The target, a cupin domain-containing protein, presents a site made mostly of loops, where nonpolar methionine, leucine and proline side chains lie among acidic groups and exposed backbone. A binder has to cover the greasy patches while leaving the polar groups with partners or access to water.

Target sequence: MQRESSDLPLARRVIVGLNDSSASTVIADDRNLPSTRLPNGIVLQELWQQRTIPAEPDDRPEPEWTLGPAAPMQGAVVRILTVPAAKGGEPARPDLHTDPSLHVITMLDGELDFVLQDGDVTLGFGDSIVLRGTMHDLRNLQPRPATFVYTSFPLVEGGLKDH

The starting design is a 74-residue helical minibinder: HLTYRERLERRARKYEEVMENYRANLDRLAAILDAMGGDADEEARQGYQRNYRFVQAGLARVQRKHRKTMALLA

Predicted structure:
Amino acid sequence: MQRESSDLPLARRVIVGLNDSSASTVIADDRNLPSTRLPNGIVLQELWQQRTIPAEPDDRPEPEWTLGPAAPMQGAVVRILTVPAAKGGEPARPDLHTDPSLHVITMLDGELDFVLQDGDVTLGFGDSIVLRGTMHDLRNLQPRPATFVYTSFPLVEGGLKDH
Amino acid sequence: HLTYRERLERRARKYEEVMENYRANLDRLAAILDAMGGDADEEARQGYQRNYRFVQAGLARVQRKHRKTMALLA
């Protein structure tokens, strides 16, 4: 019987580089990415951090990365975020927040509410949402974890204008 | 049928709700920054400081809209 993962979702990351003959090859194949567990049980896994845009191919190495949830100050970050299963009982009151990032988010597993100031949106596998410095919270009402990948870029100063 | 005054009052209450969201976010960011020690990752500290300023600016913008609405109610 193969053990079901009851822990963190195992994100696999394959990094391609060049071998001694300058041919493309796998240079890393990891299942234990740098991660951060937040007090509310959310887990962040670091897929990639790019300090430079346009990208320098030999950018900052992984041990020098700043782990989440801190917003990137330059370049871009790519992270996998897992929201734990609902605990039962009444859901916690939303804790709306924002940061100075453009977030492009795509659901990988489970179902998740994106709580806004005026309503909410429920996303499932393959659905995407774009957040541009607006107040939001994440709410998982399902008895299983929800996971998404996101790419974040720093926002320049200023806020969105009313729509 | 809401009157002009009633529409302004509703708008003011909505701004107050939005301002409370910003204030709560600032409190959490301040707590995070206060908990970081001298040996914390400087890049992470700067990221939270930037976030704090971003939320602070958002609060200021809504406060200005709220003040204008309150002036119309005076």

No binder described here has been made or assayed, so all structures and outcomes are predictions. Each variant mutates the binder and is compared with the parent, the best design up to that point.

## Variant 1

Binder Arg28, in helix 1, forms a salt bridge with target Asp95 and hydrogen-bonds to the Leu96 backbone; Gln46, in helix 2, rests on target Met73. What follows from p.Arg28Pro with p.Gln46Phe?

Result: Predicted binding is weaker. Phe46 still meets Met73, but Pro28 makes no lasting contact. Proline may disturb the helix, though either mutation could be responsible.

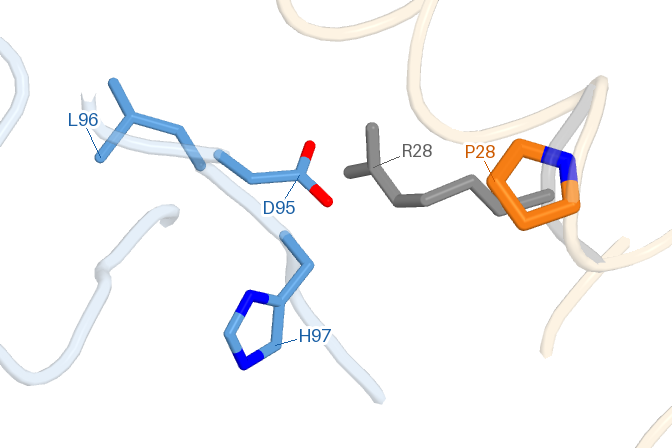
The p.Arg28Pro mutation near target Asp95, Leu96 and His97, with the old side chain gray, the new one orange and target residues blue. Throughout, dashed lines are the polar contacts of just the one model drawn; the discussion ignores those that don't recur across predictions.

## Variant 2

Binder Tyr22 lies against target Met135, while Tyr48 grazes target Pro69 and Ala70. How does p.Tyr22Arg with p.Tyr48Met fare?

Result: It comes out far behind in the prediction. The contact partners are unchanged and do not explain the drop. Charge beside nonpolar Met135, or the loss of aromatic packing, may be costly.

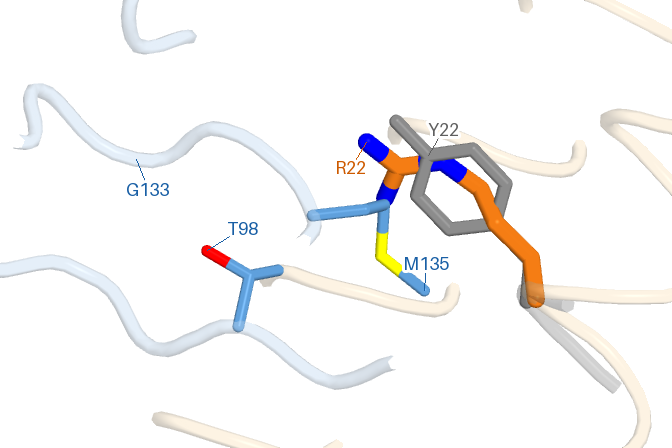
The p.Tyr22Arg mutation near target Thr98, Gly133 and Met135.

## Variant 3

In helix 2, Gly47 brushes target Met73 and Asn51 sits against target Asp99 and Pro100. What do p.Gly47Met and p.Asn51His do together?

Result: The modelled interaction gets weaker. Met47 packs against target Ala70 and Met73, and His51 adds a hydrogen bond to the target Thr98 backbone. However, binder Glu43 loses its links to target Arg60 and Thr66, so the added bulk may shift the helix.

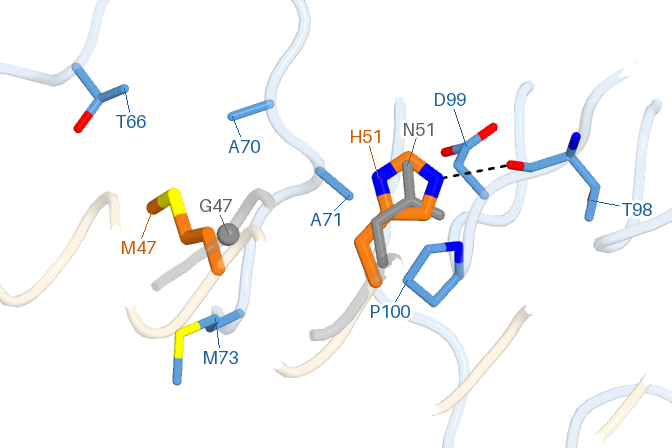
The p.Gly47Met and p.Asn51His mutations near target Ala70, Met73, Thr98, Asp99 and Pro100.

## Variant 4

Ala44, in helix 2, only skims target Thr66 and Ala70. Does p.Ala44Val make a difference?

Result: The mutation is expected to help, and this variant becomes the parent. Val44 makes just glancing contact with Thr66, so the contacts offer no clear explanation.

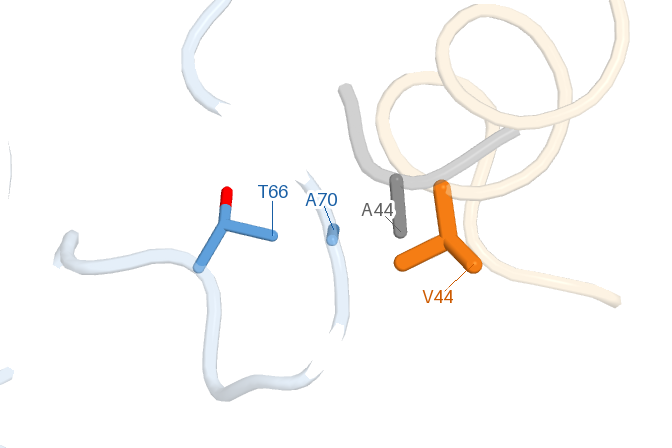
The p.Ala44Val mutation near target Thr66 and Ala70.

## Variant 5

Binder Gly47 has no side chain and hardly reaches target Met73. What is the effect of p.Gly47Ser?

Result: Predicted binding is stronger, and Ser47 joins Val44 in the parent. Serine hydrogen-bonds to the target Ala71 backbone and packs against Met73, while binder Tyr48 settles onto target Ala70. A small hydroxyl side chain probably satisfies the loop backbone without crowding it.

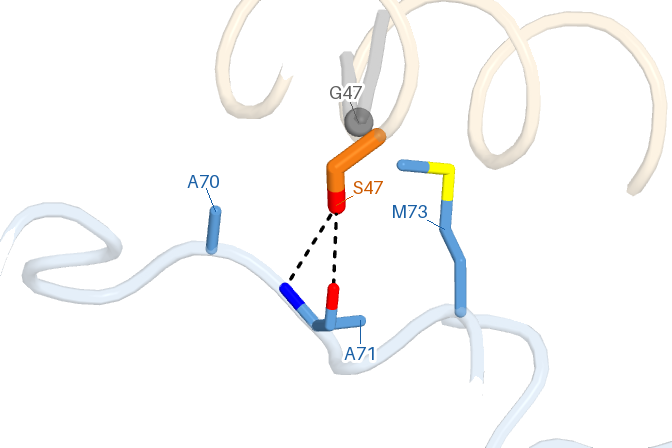
The p.Gly47Ser mutation near target Ala70, Ala71 and Met73.

## Variant 6

Asn21, in helix 1, contacts target Leu96 and hydrogen-bonds to Gln117. How does the longer amide of p.Asn21Gln compare?

Result: The prediction is essentially unchanged, so the parent stays. Gln21 keeps both interactions, suggesting that either amide fits, although binder Val18 and Asn25 lose packing against target Gln117 and Met135, respectively.

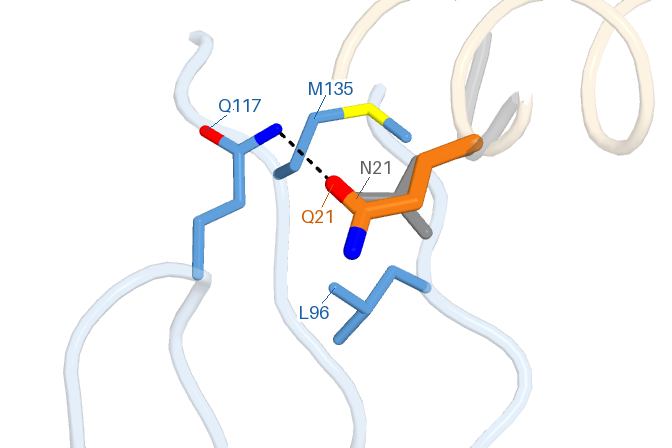
The p.Asn21Gln mutation near target Leu96, Gln117 and Met135.

## Variant 7

Binder Arg50 lies across target Met73 and Pro100 and hydrogen-bonds to the Pro100 and Leu155 backbone. Its neighbor Asn51 meets target Asp99 and Pro100. What happens with p.Arg50Ala and p.Asn51Asp?

Result: The pair is computed to be unfavorable. Ala50 retains only Met73, and Asp51 places a negative charge beside Asp99. Lost packing and repulsion are both plausible causes.

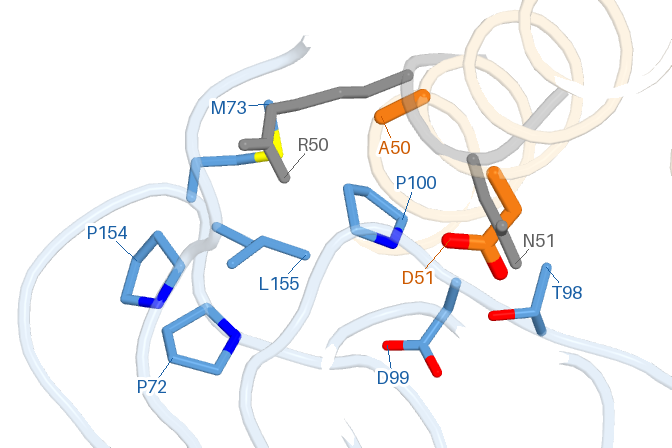
The p.Arg50Ala and p.Asn51Asp mutations near target Met73, Asp99, Pro100 and Leu155.

## Variant 8

Binder Arg50 offers both packing, against target Met73 and Pro100, and hydrogen bonds to the target backbone. Where does p.Arg50His leave the design?

Result: It comes out level in the prediction, and Arg50 is retained. His50 keeps the packing without the hydrogen bonds, which suggests that covering this nonpolar patch matters more.

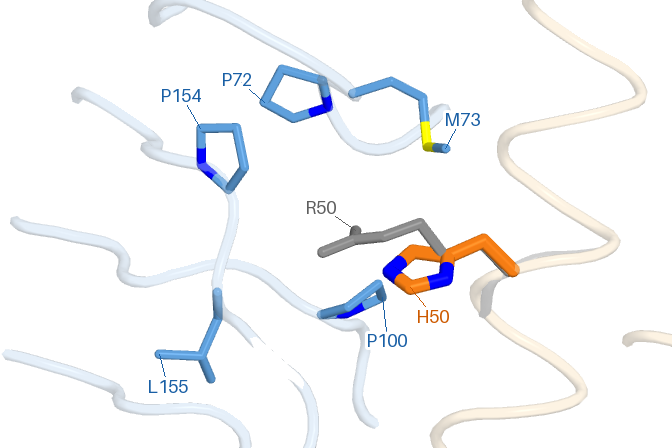
The p.Arg50His mutation near target Met73, Pro100 and Leu155.

## Variant 9

Binder Arg28 pairs with target Asp95. What does reversing its charge with p.Arg28Asp do?

Result: Predicted binding hardly moves, and the parent stands. Asp28 sits near a like charge, yet no clear penalty appears, perhaps because water screens it. Salt-bridge loss alone is therefore an unlikely explanation for variant 1.

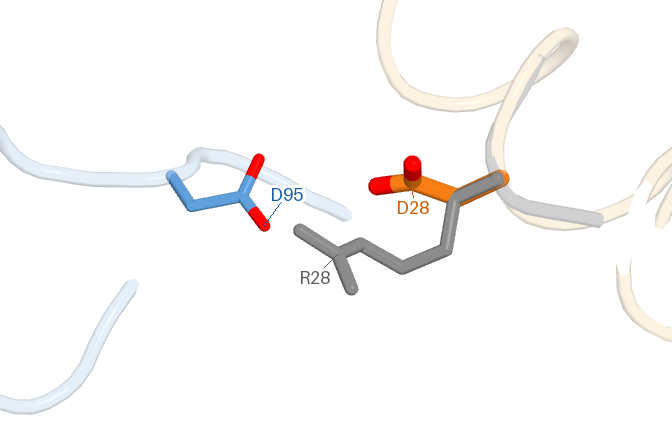
The p.Arg28Asp mutation near target Asp95.

## Variant 10

Binder Tyr22 covers target Met135, and Asp41, in the loop between the helices, lightly touches target Thr66. How do p.Tyr22Leu and p.Asp41Gln perform?

Result: Together they are expected to hurt. Leu22 still contacts Met135, while Gln41 has no stable partner. As in variant 2, the aromatic ring may be missed, but a second mutation again clouds the cause.

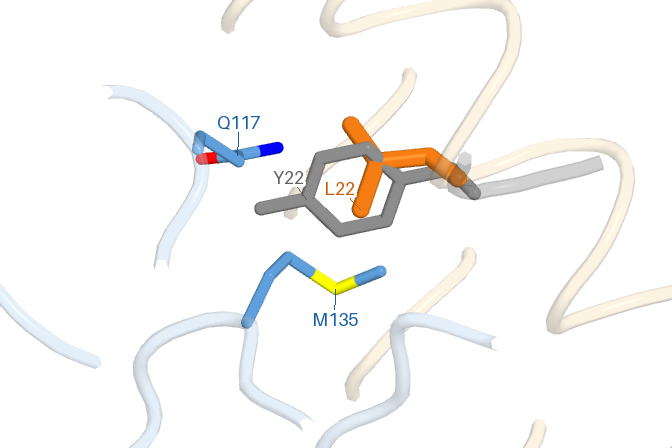
The p.Tyr22Leu mutation near target Gln117 and Met135.

## Variant 11

Binder Asn21 engages target Leu96 and Gln117, and Val44 now rests against target Leu67. What comes of p.Asn21Gln with p.Val44Ala?

Result: The modelled interaction stays about the same, and neither mutation is kept. Gln21 preserves its partners, while Ala44 only brushes Leu67 and its neighbors. Valine's earlier advantage may depend on context.

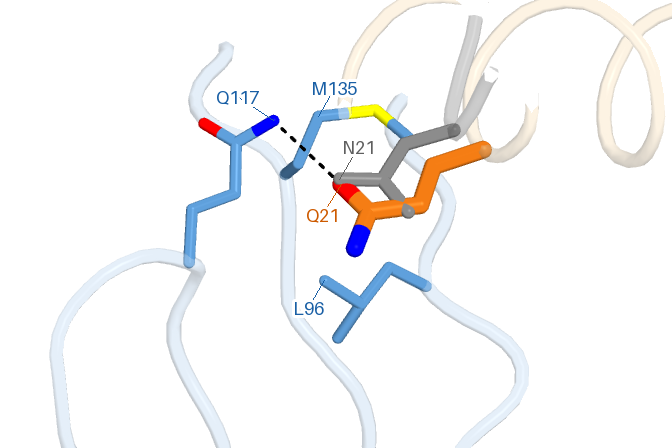
The p.Asn21Gln mutation near target Leu96, Gln117 and Met135.

## Variant 12

In helix 2, Glu43 forms a salt bridge with target Arg51 and contacts Leu67; Phe54 lies on target Thr98, Asp99, Pro100 and Gly133. What is the outcome of p.Glu43Asp with p.Phe54Tyr?

Result: The pair is computed to be roughly neutral, leaving the parent in place. The shorter Asp43 loses the salt bridge, while Tyr54 keeps the packing and hydrogen-bonds to the Gly133 backbone. The effects could be small or could cancel.

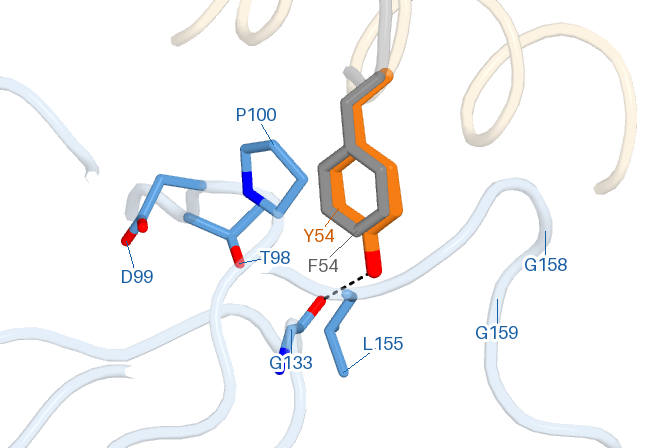
The p.Phe54Tyr mutation near target Thr98, Asp99, Pro100 and Gly133.

## Variant 13

Binder Phe54 covers target Thr98 through Pro100, along with Gly133. How does the larger ring of p.Phe54Trp fare?

Result: Predicted binding is similar, so Phe54 remains. Trp54 hydrogen-bonds to Thr98 and extends to target Leu155, Glu157 and Gly158. There appears to be room, but extra contact brings no clear reward.

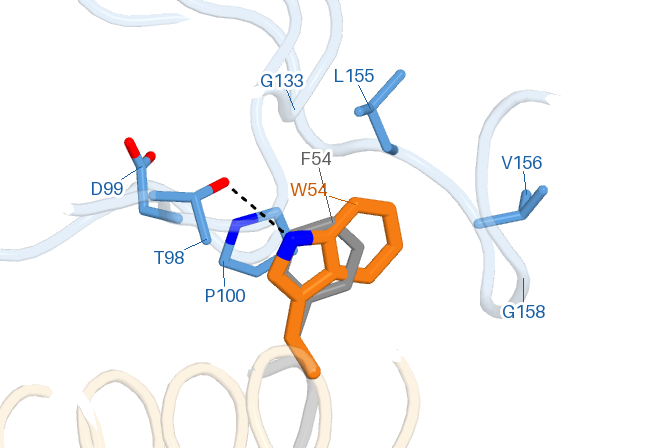
The p.Phe54Trp mutation near target Thr98, Pro100, Gly133, Leu155 and Gly158.

## Variant 14

Binder Phe54 packs beside target Gly133 and Pro100 without hydrogen bonding. What does p.Phe54Tyr do alone?

Result: The prediction shows no real change, and the parent is kept. Tyr54 bonds to the Gly133 backbone while binder Arg50 loses its bond to the Pro100 backbone, possibly an even trade. This implies that p.Glu43Asp also matters little in variant 12.

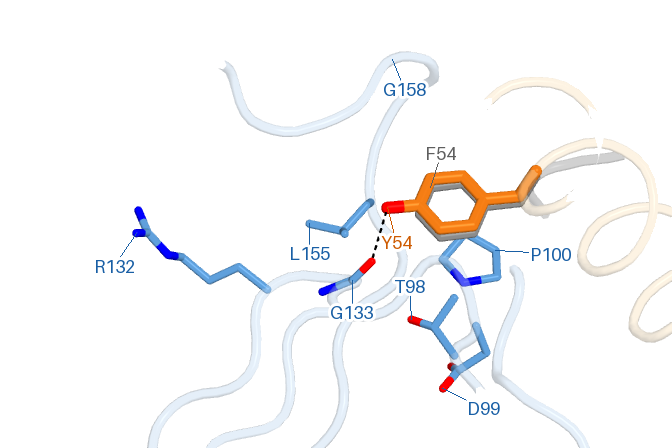
The p.Phe54Tyr mutation near target Thr98, Pro100, Arg132 and Gly133.

## Variant 15

Binder Asn51 and Phe54 both press on target Asp99 and Pro100. What follows from p.Asn51Phe with p.Phe54Lys?

Result: The modelled interaction gets much weaker, and the binder adopts a different pose. Phe51 meets target Ala70 and Asp99; Lys54 contacts target Met73 and Pro100 and hydrogen-bonds to Ser101. The original placement probably relies on the small amide, the aromatic ring, or both.

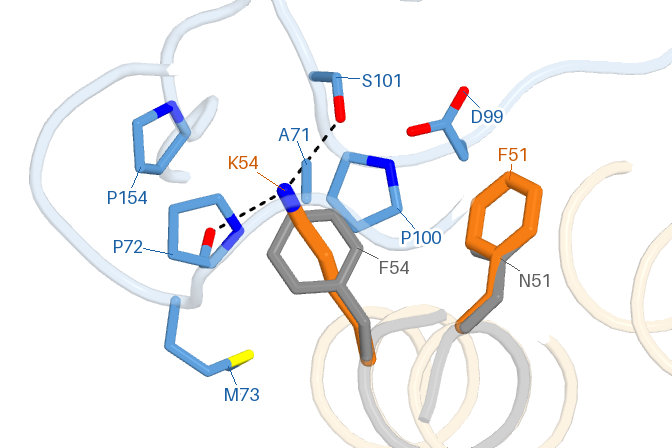
The p.Asn51Phe and p.Phe54Lys mutations near target Met73, Asp99, Pro100 and Ser101, with the old binder laid onto the new pose.

## Variant 16

In helix 1, Val18 leans on target Gln117, while Asn21 hydrogen-bonds to that residue and touches target Leu96. How does p.Val18Met with p.Asn21Gln compare?

Result: The variant comes out ahead in the prediction and becomes the parent. Both positions keep their partners, and binder Lys14 gains a hydrogen bond to the Gln117 backbone. Since p.Asn21Gln alone is neutral, the longer, flexible Met18 likely improves the fit, possibly in concert with Gln21.

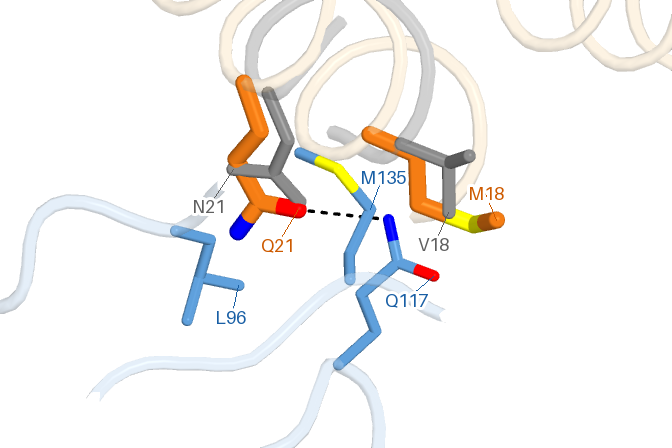
The p.Val18Met and p.Asn21Gln mutations near target Leu96, Gln117 and Met135.

## Variant 17

Binder Asp41 grazes target Thr66. Binder Asn51 now hydrogen-bonds to the target Thr98 backbone as well as contacting Asp99 and Pro100. What do p.Asp41Glu and p.Asn51Lys bring?

Result: Predicted binding is far weaker. Glu41 remains peripheral, while Lys51 loses the hydrogen bond and forms no salt bridge with Asp99. Binder Ser47 and Tyr48 also lose packing, so lysine may fit poorly here, though its effect is not isolated.

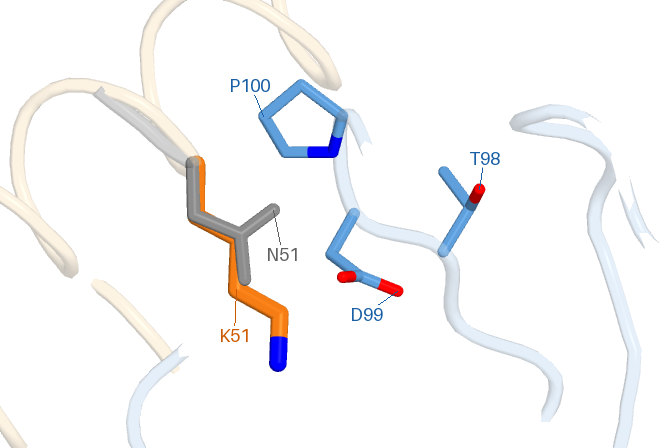
The p.Asn51Lys mutation near target Thr98, Asp99 and Pro100.

## Variant 18

Binder Glu43 contacts target Thr66 and Leu67 and forms a salt bridge with Arg51; binder Arg53 pairs with target Glu157. What happens with p.Glu43His and p.Arg53Val?

Result: The pair is computed to make little difference and is not carried forward. His43 only skims target Trp65 and Met73, and Val53 has no persistent contact. Both salt bridges seem dispensable, perhaps because water competes for these charges.

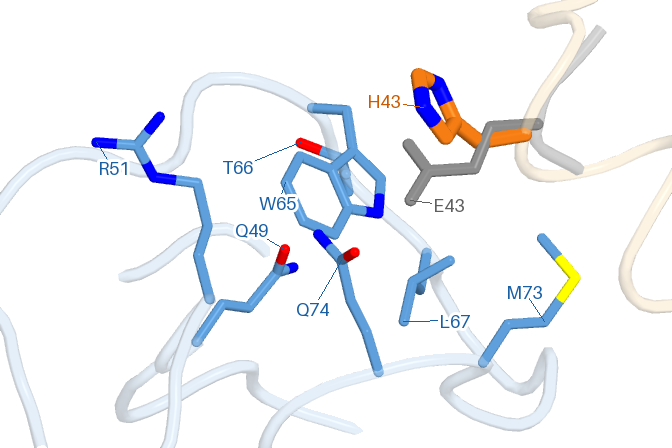
The p.Glu43His mutation near target Arg51, Trp65, Thr66, Leu67 and Met73.

## The final design

Variant 16 is the overall best, carrying p.Val18Met, p.Asn21Gln, p.Ala44Val and p.Gly47Ser. It comes out far ahead of the starting design in the prediction, with a confidently modelled interface.

Final sequence: HLTYRERLERRARKYEEMMEQYRANLDRLAAILDAMGGDADEEVRQSYQRNYRFVQAGLARVQRKHRKTMALLA

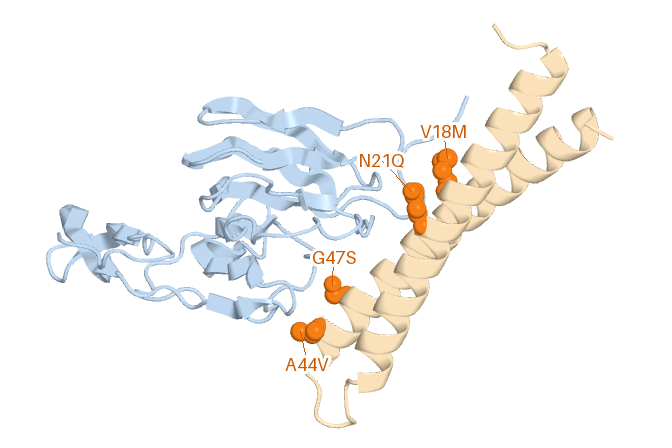
The whole final complex, with the target pale blue, the binder pale orange and side chains that differ from the start as orange spheres.

## What this target wants

Along binder helix 2, the predictions favor a close fit against the target loops. Ser47 supplies a small hydrogen-bonding group for the target Ala71 backbone. Position 50 accepts arginine or histidine across target Met73 and Pro100, and position 54 accepts phenylalanine, tyrosine or tryptophan over target Thr98 through Pro100. Asparagine looks best at position 51: histidine, aspartate, phenylalanine and lysine all fall behind, though each comes with another mutation. Val44, beside target Leu67, is favored less consistently.

On helix 1, the predictions favor Met18 with Gln21 against target Gln117 and Leu96 and, more tentatively, keeping Tyr22 on target Met135. Salt bridges from binder positions 28, 43 and 53 appear to add little. The changes to be wary of, all inferred from paired mutations, are proline within a helix, bulk at position 47, bulk or charge at 51, truncation at 50, and loss of the aromatic ring at 22 or 54.